The problem at this site was how to bind a largely helical surface where acidic side chains sit beside small nonpolar ones. A carboxylate gives up water reluctantly, so a binder that covers one has to offer something in return. The target was 5-carboxymethyl-2-hydroxymuconate isomerase from Roseobacteraceae, and the binder was a nanobody. Nothing here was measured; every structure and outcome was computed.

Target sequence: MPLLSITVHQDIWPACQEDLTEALPAIRQMLCEKLAVGQEFASLTITPVFGLPDQIKVNGDLRVLGKESRGPEVLQDVAEALQTLLSKAASSHASVRITTMNPATYMAKR

Starting nanobody: QLQLVESGGGLVQAGGSLRLSCTASGRVKYMGWFRQGPGKEREFVARINVIDGRTYYADSVKGRFTISRDNAKNTLYLQMNSLKSEDTAVYYCAARGFLSSPGEVPEYSWGKGTRVTVSS

Co-folded model of the target and the binder:
């Protein structure tokens, strides 16, 4: 179950909020293809934030359930694709991080 | 493919005004201005949603700059008032059209830029 949280610094929020929103379908499609999940299992959100003016202004924080099929090469490929899509849509450099969750201790209620 | 032609850059004294123009050669949904100062990354200045006229500004230019568009001429304007030395930059016109499929992300076309120099 991919959970993507996108944060956007207040300085660029007016410039890119609609572009990022319009990019969400493409980002979801990429995540679902590379992680082999149905679209109903991917959750994507965008939140405007305050932050320091000299820090990276777009951040993608992706949580995925750990699987043998999701080794380091797959996750690196996802991180690179996600960074590209976010950076293009925001017209600003994006940072991406991925956290794998342990299936033995993971719990979700939909 | 969008073609963008900027004009109106030049040298101006601090406190002065300039108006930039940009003409686009195709259908657009958003048009706007970015700038790149010496030794700095390109930054957002202002943009307009061509469909509903909604405008967006960077905090650093609010109250001083006004973006507008002549729909008949497909021409974008940036009126820059109360110019400061920190407004010195190459100003780029940017525009994007409509997404044609769900797998696309927005992608901007860029002009070659017009230089604005603000002297004290």
């Amino acid at each position: 179950m991919p959970l993507l949280s996108i944060t956007v610094h207040q300085d660029i929020w007016p410039a890119c909020q609609e572009d990022l929103t319009e990019a969400l379908p493409a980002i979801r499609q990429m995540l679902c293809e590379k992680l082999a999940v149905g679209q109903e299992f991917a959750s994507l959100t965008i939140t405007p934030v305050f932050g320091l003016p000299d820090q990276i202004k777009v951040n993608g924080d992706l949580r995925v359930l750990g699987k043998e099929s999701r080794g380091p090469e797959v996750l690196q490929d996802v991180a690179e694709a996600l960074q590209t899509l976010l950076s293009k849509a925001a017209s600003s450099h994006a940072s991406v991080r991925i956290t794998t969750m342990n299936p033995a201790t993971y719990m979700a209620k939909r | 493919q969008l073609q963008l032609v900027e004009s109106g850059g030049g040298l101006v004294q601090a406190g002065g005004s300039l108006r930039l123009s940009c003409t686009a050669s195709g259908r657009v949904k958003y048009m706007g201005w970015f700038r790149q100062g010496p030794g700095k990354e390109r930054e957002f200045v202002a943009r307009i949603n061509v469909i509903d006229g909604r405008t967006y500004y960077a905090d650093s230019v609010k109250g001083r700059f006004t973006i507008s568009r002549d729909n008949a001429k497909n021409t974008l304007y940036l009126q820059m008032n109360s110019l400061k030395s920190e407004d010195t930059a190459v100003y780029y016109c940017a525009a994007r059209g409509f997404l044609s499929s769900p797998g696309e992300v927005p992608e901007y076309s860029w002009g070659k830029g017009t230089r604005v120099t603000v002297s004290s």

Numbering is sequential along each chain, with no antibody scheme. At the start, the binder's K29, Y30, R47, R54, Y56 and R96 faced the target's acidic E18, D19 and E22, while binder V105 rested against target A23, L85 and K88. Every change was made in the binder, and each trial was compared with the best design so far, the working design.

Trial 1 was Y30R, and the predicted binding verdict was strongly favorable. The tyrosine had leaned on target E18 and hydrogen-bonded to it. Arginine still lay against E18 but also formed salt bridges with D19 and E22, probably a better use of a position facing clustered carboxylates. Nearby, binder N49 and Y56 gained packing against target E18 and Q17, respectively, while R54 lost its bridge to E18 and R96 its bridge to E22. This became the working design.

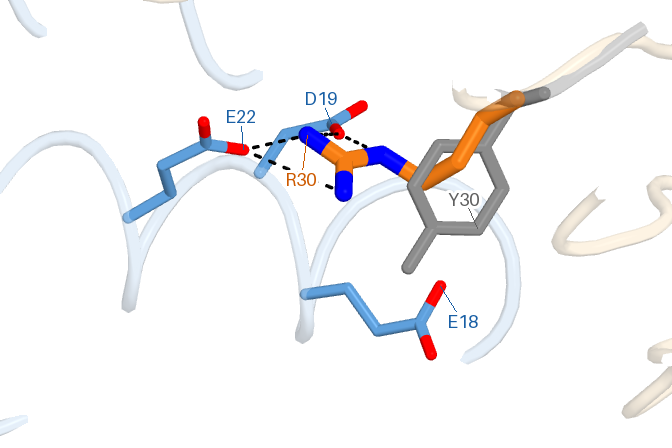
Y30R beside target E18, D19 and E22, with the old side chain gray, the new one orange and target residues blue. Only one of the repeated predictions is pictured each time, with dashes for its possible hydrogen bonds; the discussion ignores those that don't recur across predictions.

With R54K/L99R/G103S in trial 2, engagement was predicted to be badly impaired. Binder L99 had rested on target E22, while R54 only grazed E18 and G103 grazed A26 and Q29. The variant could not be placed reliably, and those modest contacts did not explain so large a loss.

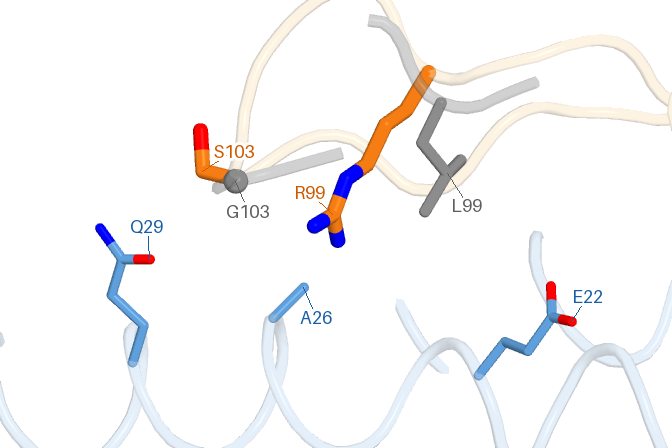
G103S and L99R with target E22, A26 and Q29.

Judged against the working design, L99R/P106T/Y108S in trial 3 had a firmer modelled hold. R99 now only brushed target E22, and T106 traded proline's packing on D19, E22 and A23 for a faint touch of K88. S108 hydrogen-bonded to target S91, where tyrosine had simply packed. Binder R96 also gained a hydrogen bond to S91, and V105 and F34 settled against target A89 and A15, respectively, although R47 lost a bridge to E18. The gain may have come from this redistribution of contacts, with no single change isolated. All three were carried forward.

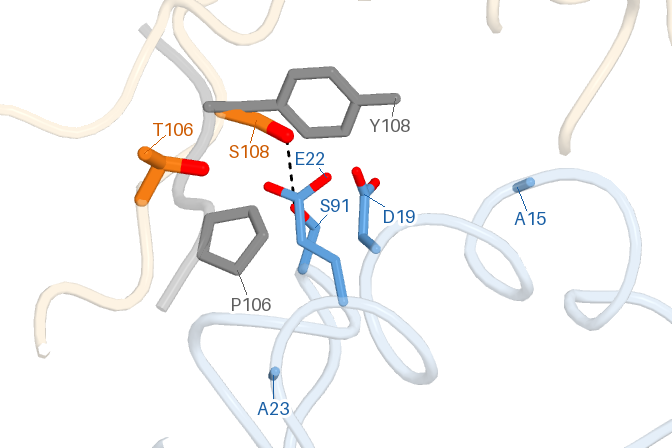
P106T and Y108S with target A15, D19, E22, A23 and S91.

The K29H/R30T/T106Q variant of trial 4 was expected to bind far less tightly than the working design. No dependable complex emerged. Binder K29 had paired with target E22, and R30 with D19 and E22, so removing those charges seemed a likelier cause than disturbing T106's marginal contact with K88.

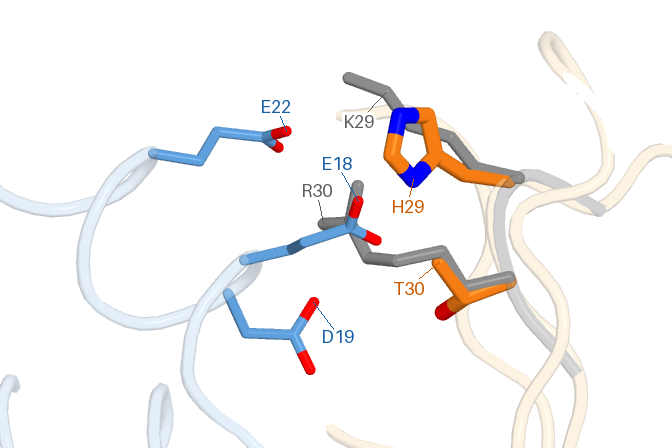
R30T and K29H laid onto the earlier pose, near target E18, D19 and E22.

For R30Y/G103N/S108Y in trial 5, the computed verdict was strongly unfavorable. Y30 offered target E22 a hydrogen bond in place of arginine's salt bridges, and N103 hardly reached A26 and Q29. Y108 found the backbone of target A15, but neither it nor binder R96 hydrogen-bonded to S91 any longer. Either set of losses could have mattered.

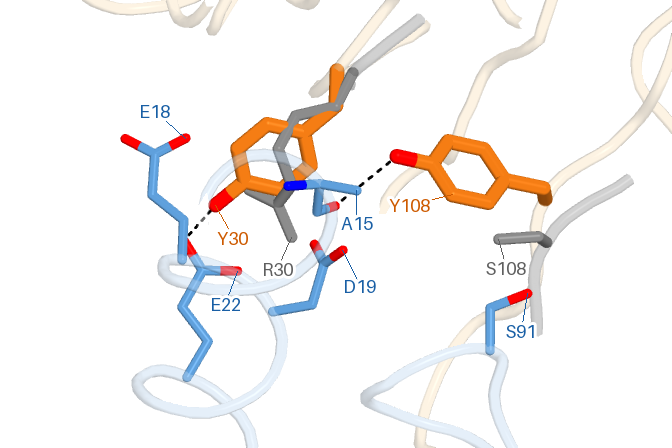
R30Y and S108Y with target A15, E18, D19, E22 and S91.

When the binder took on R96K/V105D in trial 6, its predicted engagement fell sharply. R96 had linked target D19 to S91 and the backbone of K88 and A89, a network that lysine's single amino group would struggle to reproduce. V105D also put a charge where valine had fitted among target A23, L85, K88 and A89. The variant had no convincing placement.

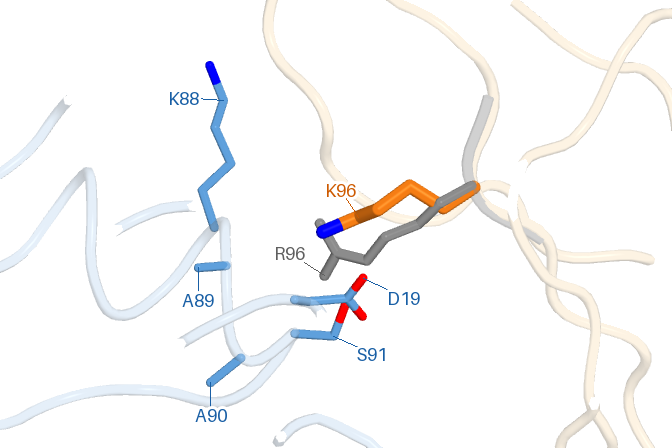
R96K laid onto the earlier pose, with target D19, K88, A89, A90 and S91.

Next to the working design, N49G/R54D in trial 7 had a much looser predicted hold. Both original residues had engaged target E18, N49 through a hydrogen bond and R54 through a salt bridge that was present again in the working design. Glycine removed the donor and aspartate reversed the charge, which may be why no clear binding arrangement was found.

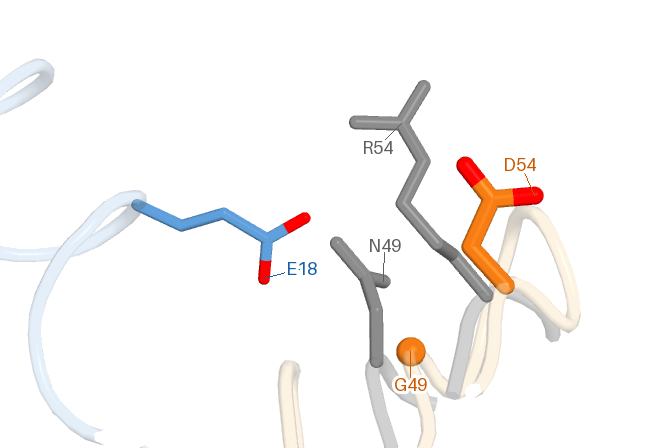
N49G and R54D with target E18.

Trial 8, R54E/R96Y, was expected to bind much more weakly. It removed the arginines paired with target E18 and D19, and its position on the target was uncertain. Glutamate would plausibly repel E18, and tyrosine had no charge to offer D19.

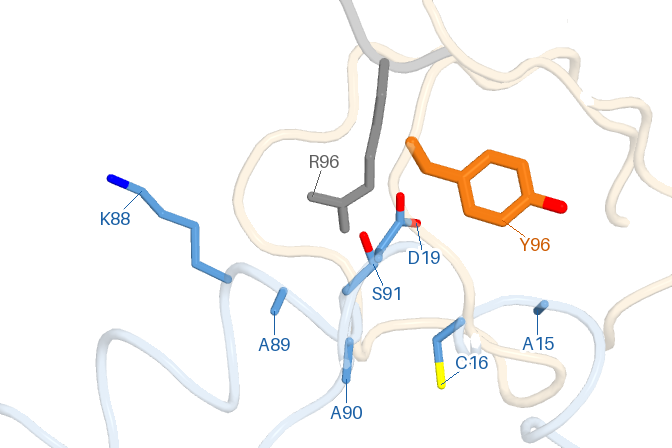
R96Y laid onto the earlier pose, with target residues including D19, K88, A89 and S91.

V105S alone, in trial 9, drew a strongly unfavorable binding prediction. Valine had nestled against target A23, L85, K88 and A89, with a backbone hydrogen bond to K88. Serine could in principle keep that bond, yet no credible complex formed, which pointed to the nonpolar side chain as the important part.

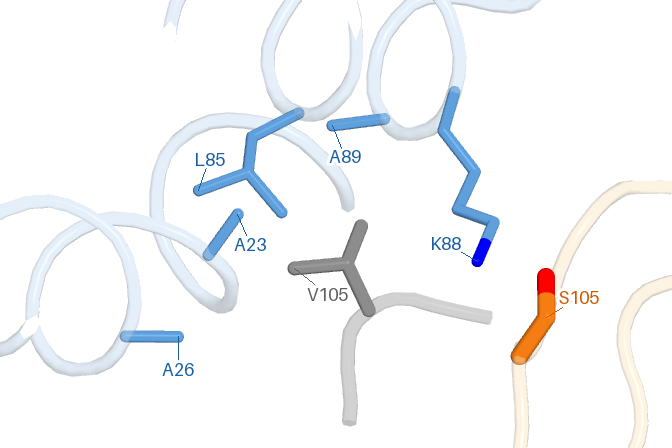
V105S laid onto the earlier pose, among target A23, A26, L85, K88 and A89.

With R54E/R96Y/S108D in trial 10, modelled engagement was severely impaired. The arginines serving target E18 and D19 were again gone, and an acid replaced the serine bonded to S91. No reliable pose resulted, consistent with a poor charge match to this acidic surface.

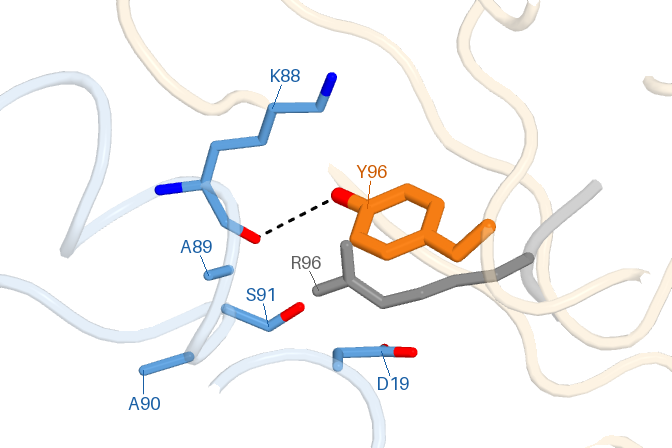
R96Y with target D19, K88, A89, A90 and S91.

Against the working design, the computed hold of R30Y/R54K/S108L in trial 11 was far looser. Y30 packed against target E18 and D19 and hydrogen-bonded to E22, but could form no salt bridges. L108 touched target S91 without a hydrogen bond, and binder N49 lost its packing on E18. K54 made no lasting contact, hinting that charge alone did not replace arginine there.

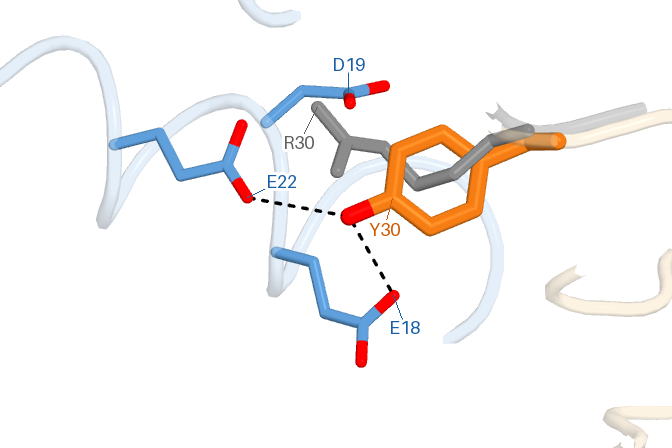
R30Y with target E18, D19 and E22.

Trial 12, R30Y/T106P, was predicted to bind far less tightly. Both changes restored starting residues, yet the variant could not be positioned with confidence. Losing R30's bridges to target D19 and E22 was a plausible cause, though exchanging T106, which only skimmed K88, for proline may also have constrained the loop.

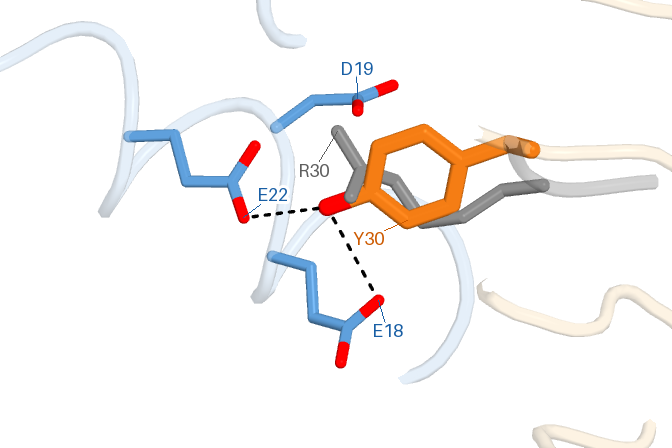
R30Y beside target E18, D19 and E22.

For Y56N in trial 13, the predicted verdict was unfavorable. Tyrosine had spread across target P14, Q17 and E18 and hydrogen-bonded to E18, whereas asparagine scarcely reached P14. A short polar side chain apparently lacked the necessary reach and surface.

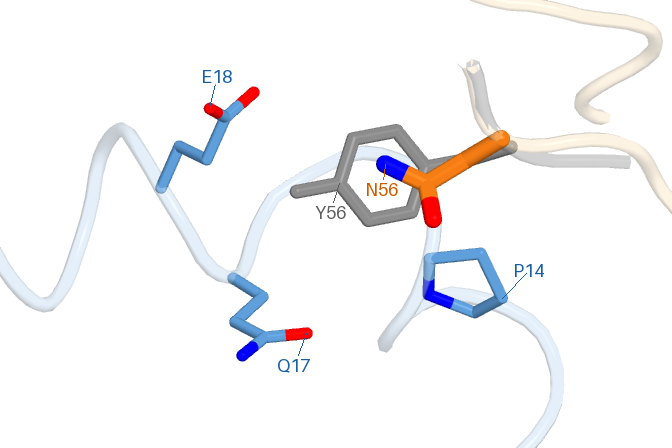
Y56N with target P14, Q17 and E18.

Once the binder took on R54G in trial 14, its engagement was expected to suffer greatly. The salt bridge to target E18 disappeared, as did binder N49's packing on E18 and Y56's on P14 and Q17. The arginine may therefore have helped position its neighbors too.

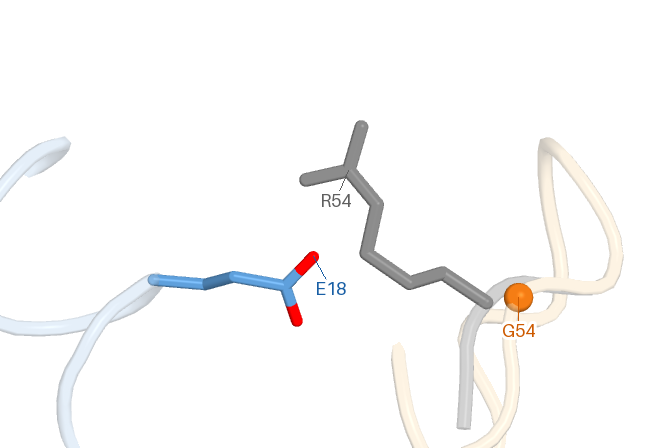
R54G with target E18.

R54I in trial 15 gave a looser modelled hold than the working design. Isoleucine also lost the bridge to target E18, along with binder N49's packing on E18 and Y56's on Q17. However, Y56 stayed against P14, and binder D52 no longer sat close to the like-charged E18, which might explain why this cost less than glycine.

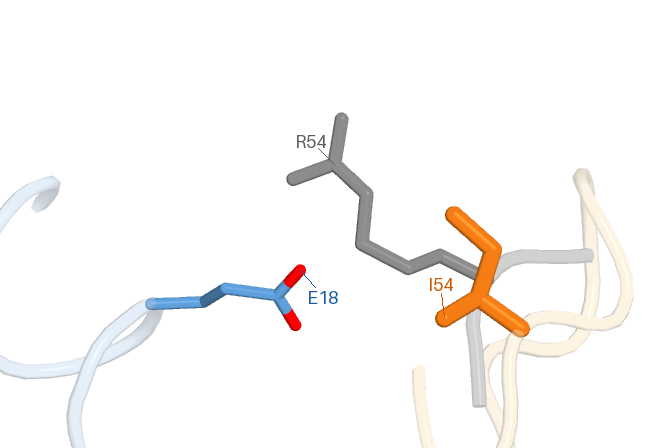
R54I with target E18.

The K29E/N49D/Y56L variant of trial 16 was computed to bind much less tightly. E29 lost lysine's pairing with target E22, D49 put a negative charge beside E18, and L56 lay against A15 instead of P14, Q17 and E18. The binder shifted, possibly through charge repulsion, and its R30 lost the bridge to E22.

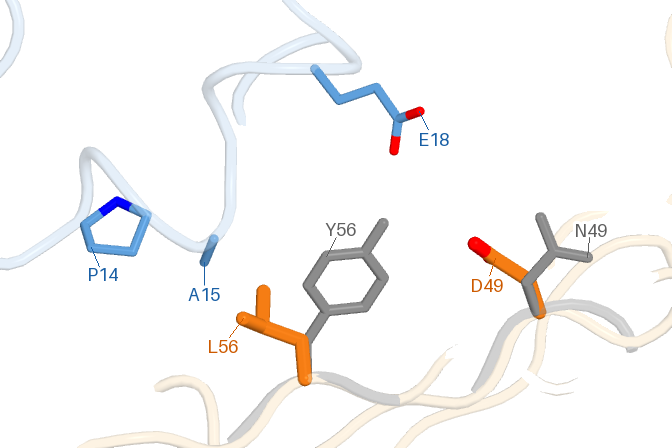
Y56L and N49D with target P14, A15 and E18, the old binder laid onto the new pose.

On V105D in trial 17, the binding prediction was strongly unfavorable. No trustworthy complex was obtained. Although target K88 offered a positive charge nearby, burying a carboxylate where valine had met A23, L85 and A89 probably cost too much.

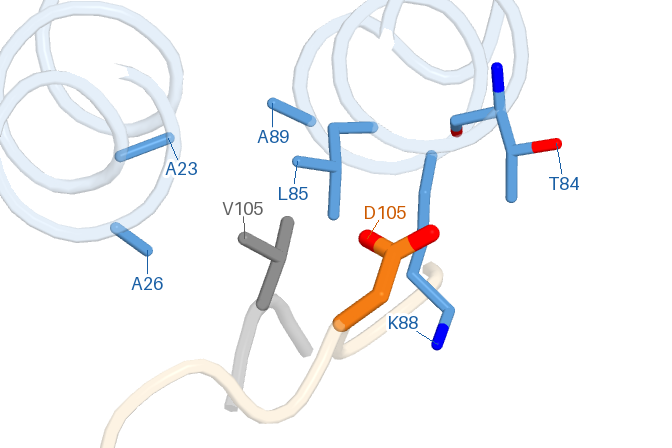
V105D laid onto the earlier pose, with target residues including A23, L85, K88 and A89.

With R30I/Y56E in trial 18, predicted engagement was greatly weakened, and the binder's placement was unresolved. Isoleucine could not replace R30's bridges to target D19 and E22, while glutamate likely brought repulsion where Y56 had hydrogen-bonded to E18.

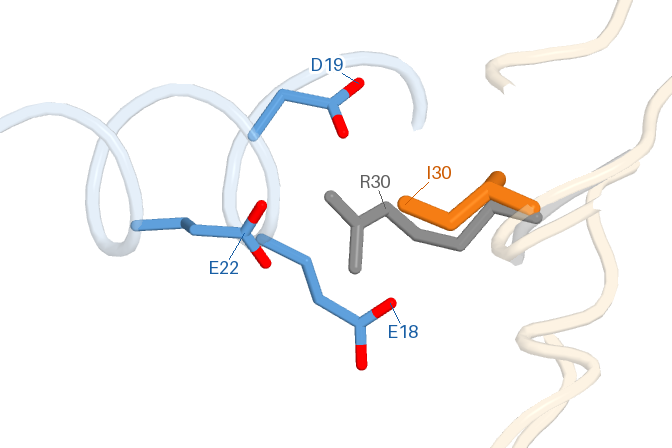
R30I laid onto the earlier pose, near target E18, D19 and E22.

Judged against the working design, still the one from trial 3, G103S/S108A in trial 19 had a firmer predicted hold. S103 lightly touched target A26 and Q29, where glycine had grazed only A26, and A108 gave up the hydrogen bond to S91. These contacts did not explain the gain, but they suggested that this bond was dispensable. Both changes were kept.

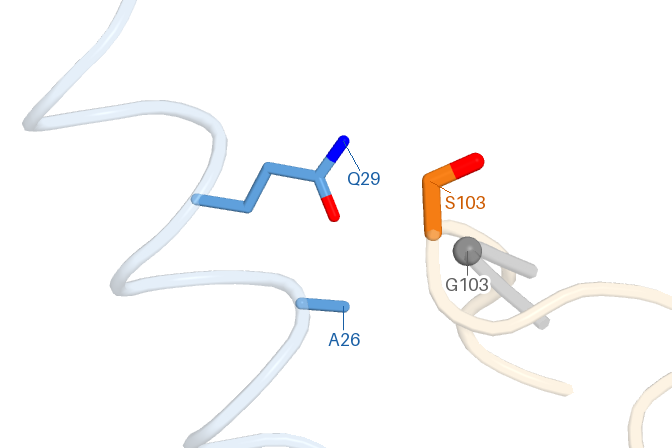
G103S with target A26 and Q29.

The best design overall thus carried Y30R/L99R/G103S/P106T/Y108A. It was predicted to bind far better than the start, with moderate confidence in the modelled interface.

Final sequence: QLQLVESGGGLVQAGGSLRLSCTASGRVKRMGWFRQGPGKEREFVARINVIDGRTYYADSVKGRFTISRDNAKNTLYLQMNSLKSEDTAVYYCAARGFRSSPSEVTEASWGKGTRVTVSS

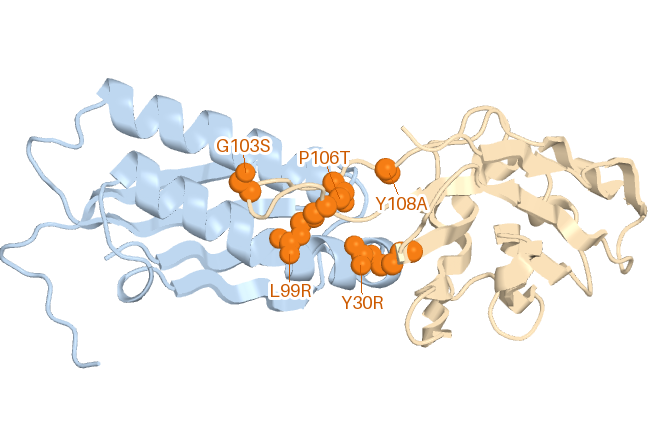
The whole final complex, with the target pale blue, the binder pale orange and side chains that differ from the start as orange spheres.

For this target, the predictions favored long, positively charged side chains facing its acidic helix: binder R30 across target D19 and E22, K29 at E22, R47 at D19, and R96 linking D19 to the stretch from K88 to S91. Around target E18 they favored a neutral hydrogen-bond donor at binder position 49, tyrosine at 56 and arginine at 54, although the R54 bridge came and went and was not among the final contacts. They also favored a nonpolar side chain, valine, at binder position 105 against target A23, L85, K88 and A89, with binder F34 and F44 covering target A15. Small residues suited binder positions 103 and 108, though neither was changed alone. The things to avoid, by these predictions, were new acids facing the target's carboxylates, loss of the interface arginines, a short side chain at 56, and a polar or charged one at 105.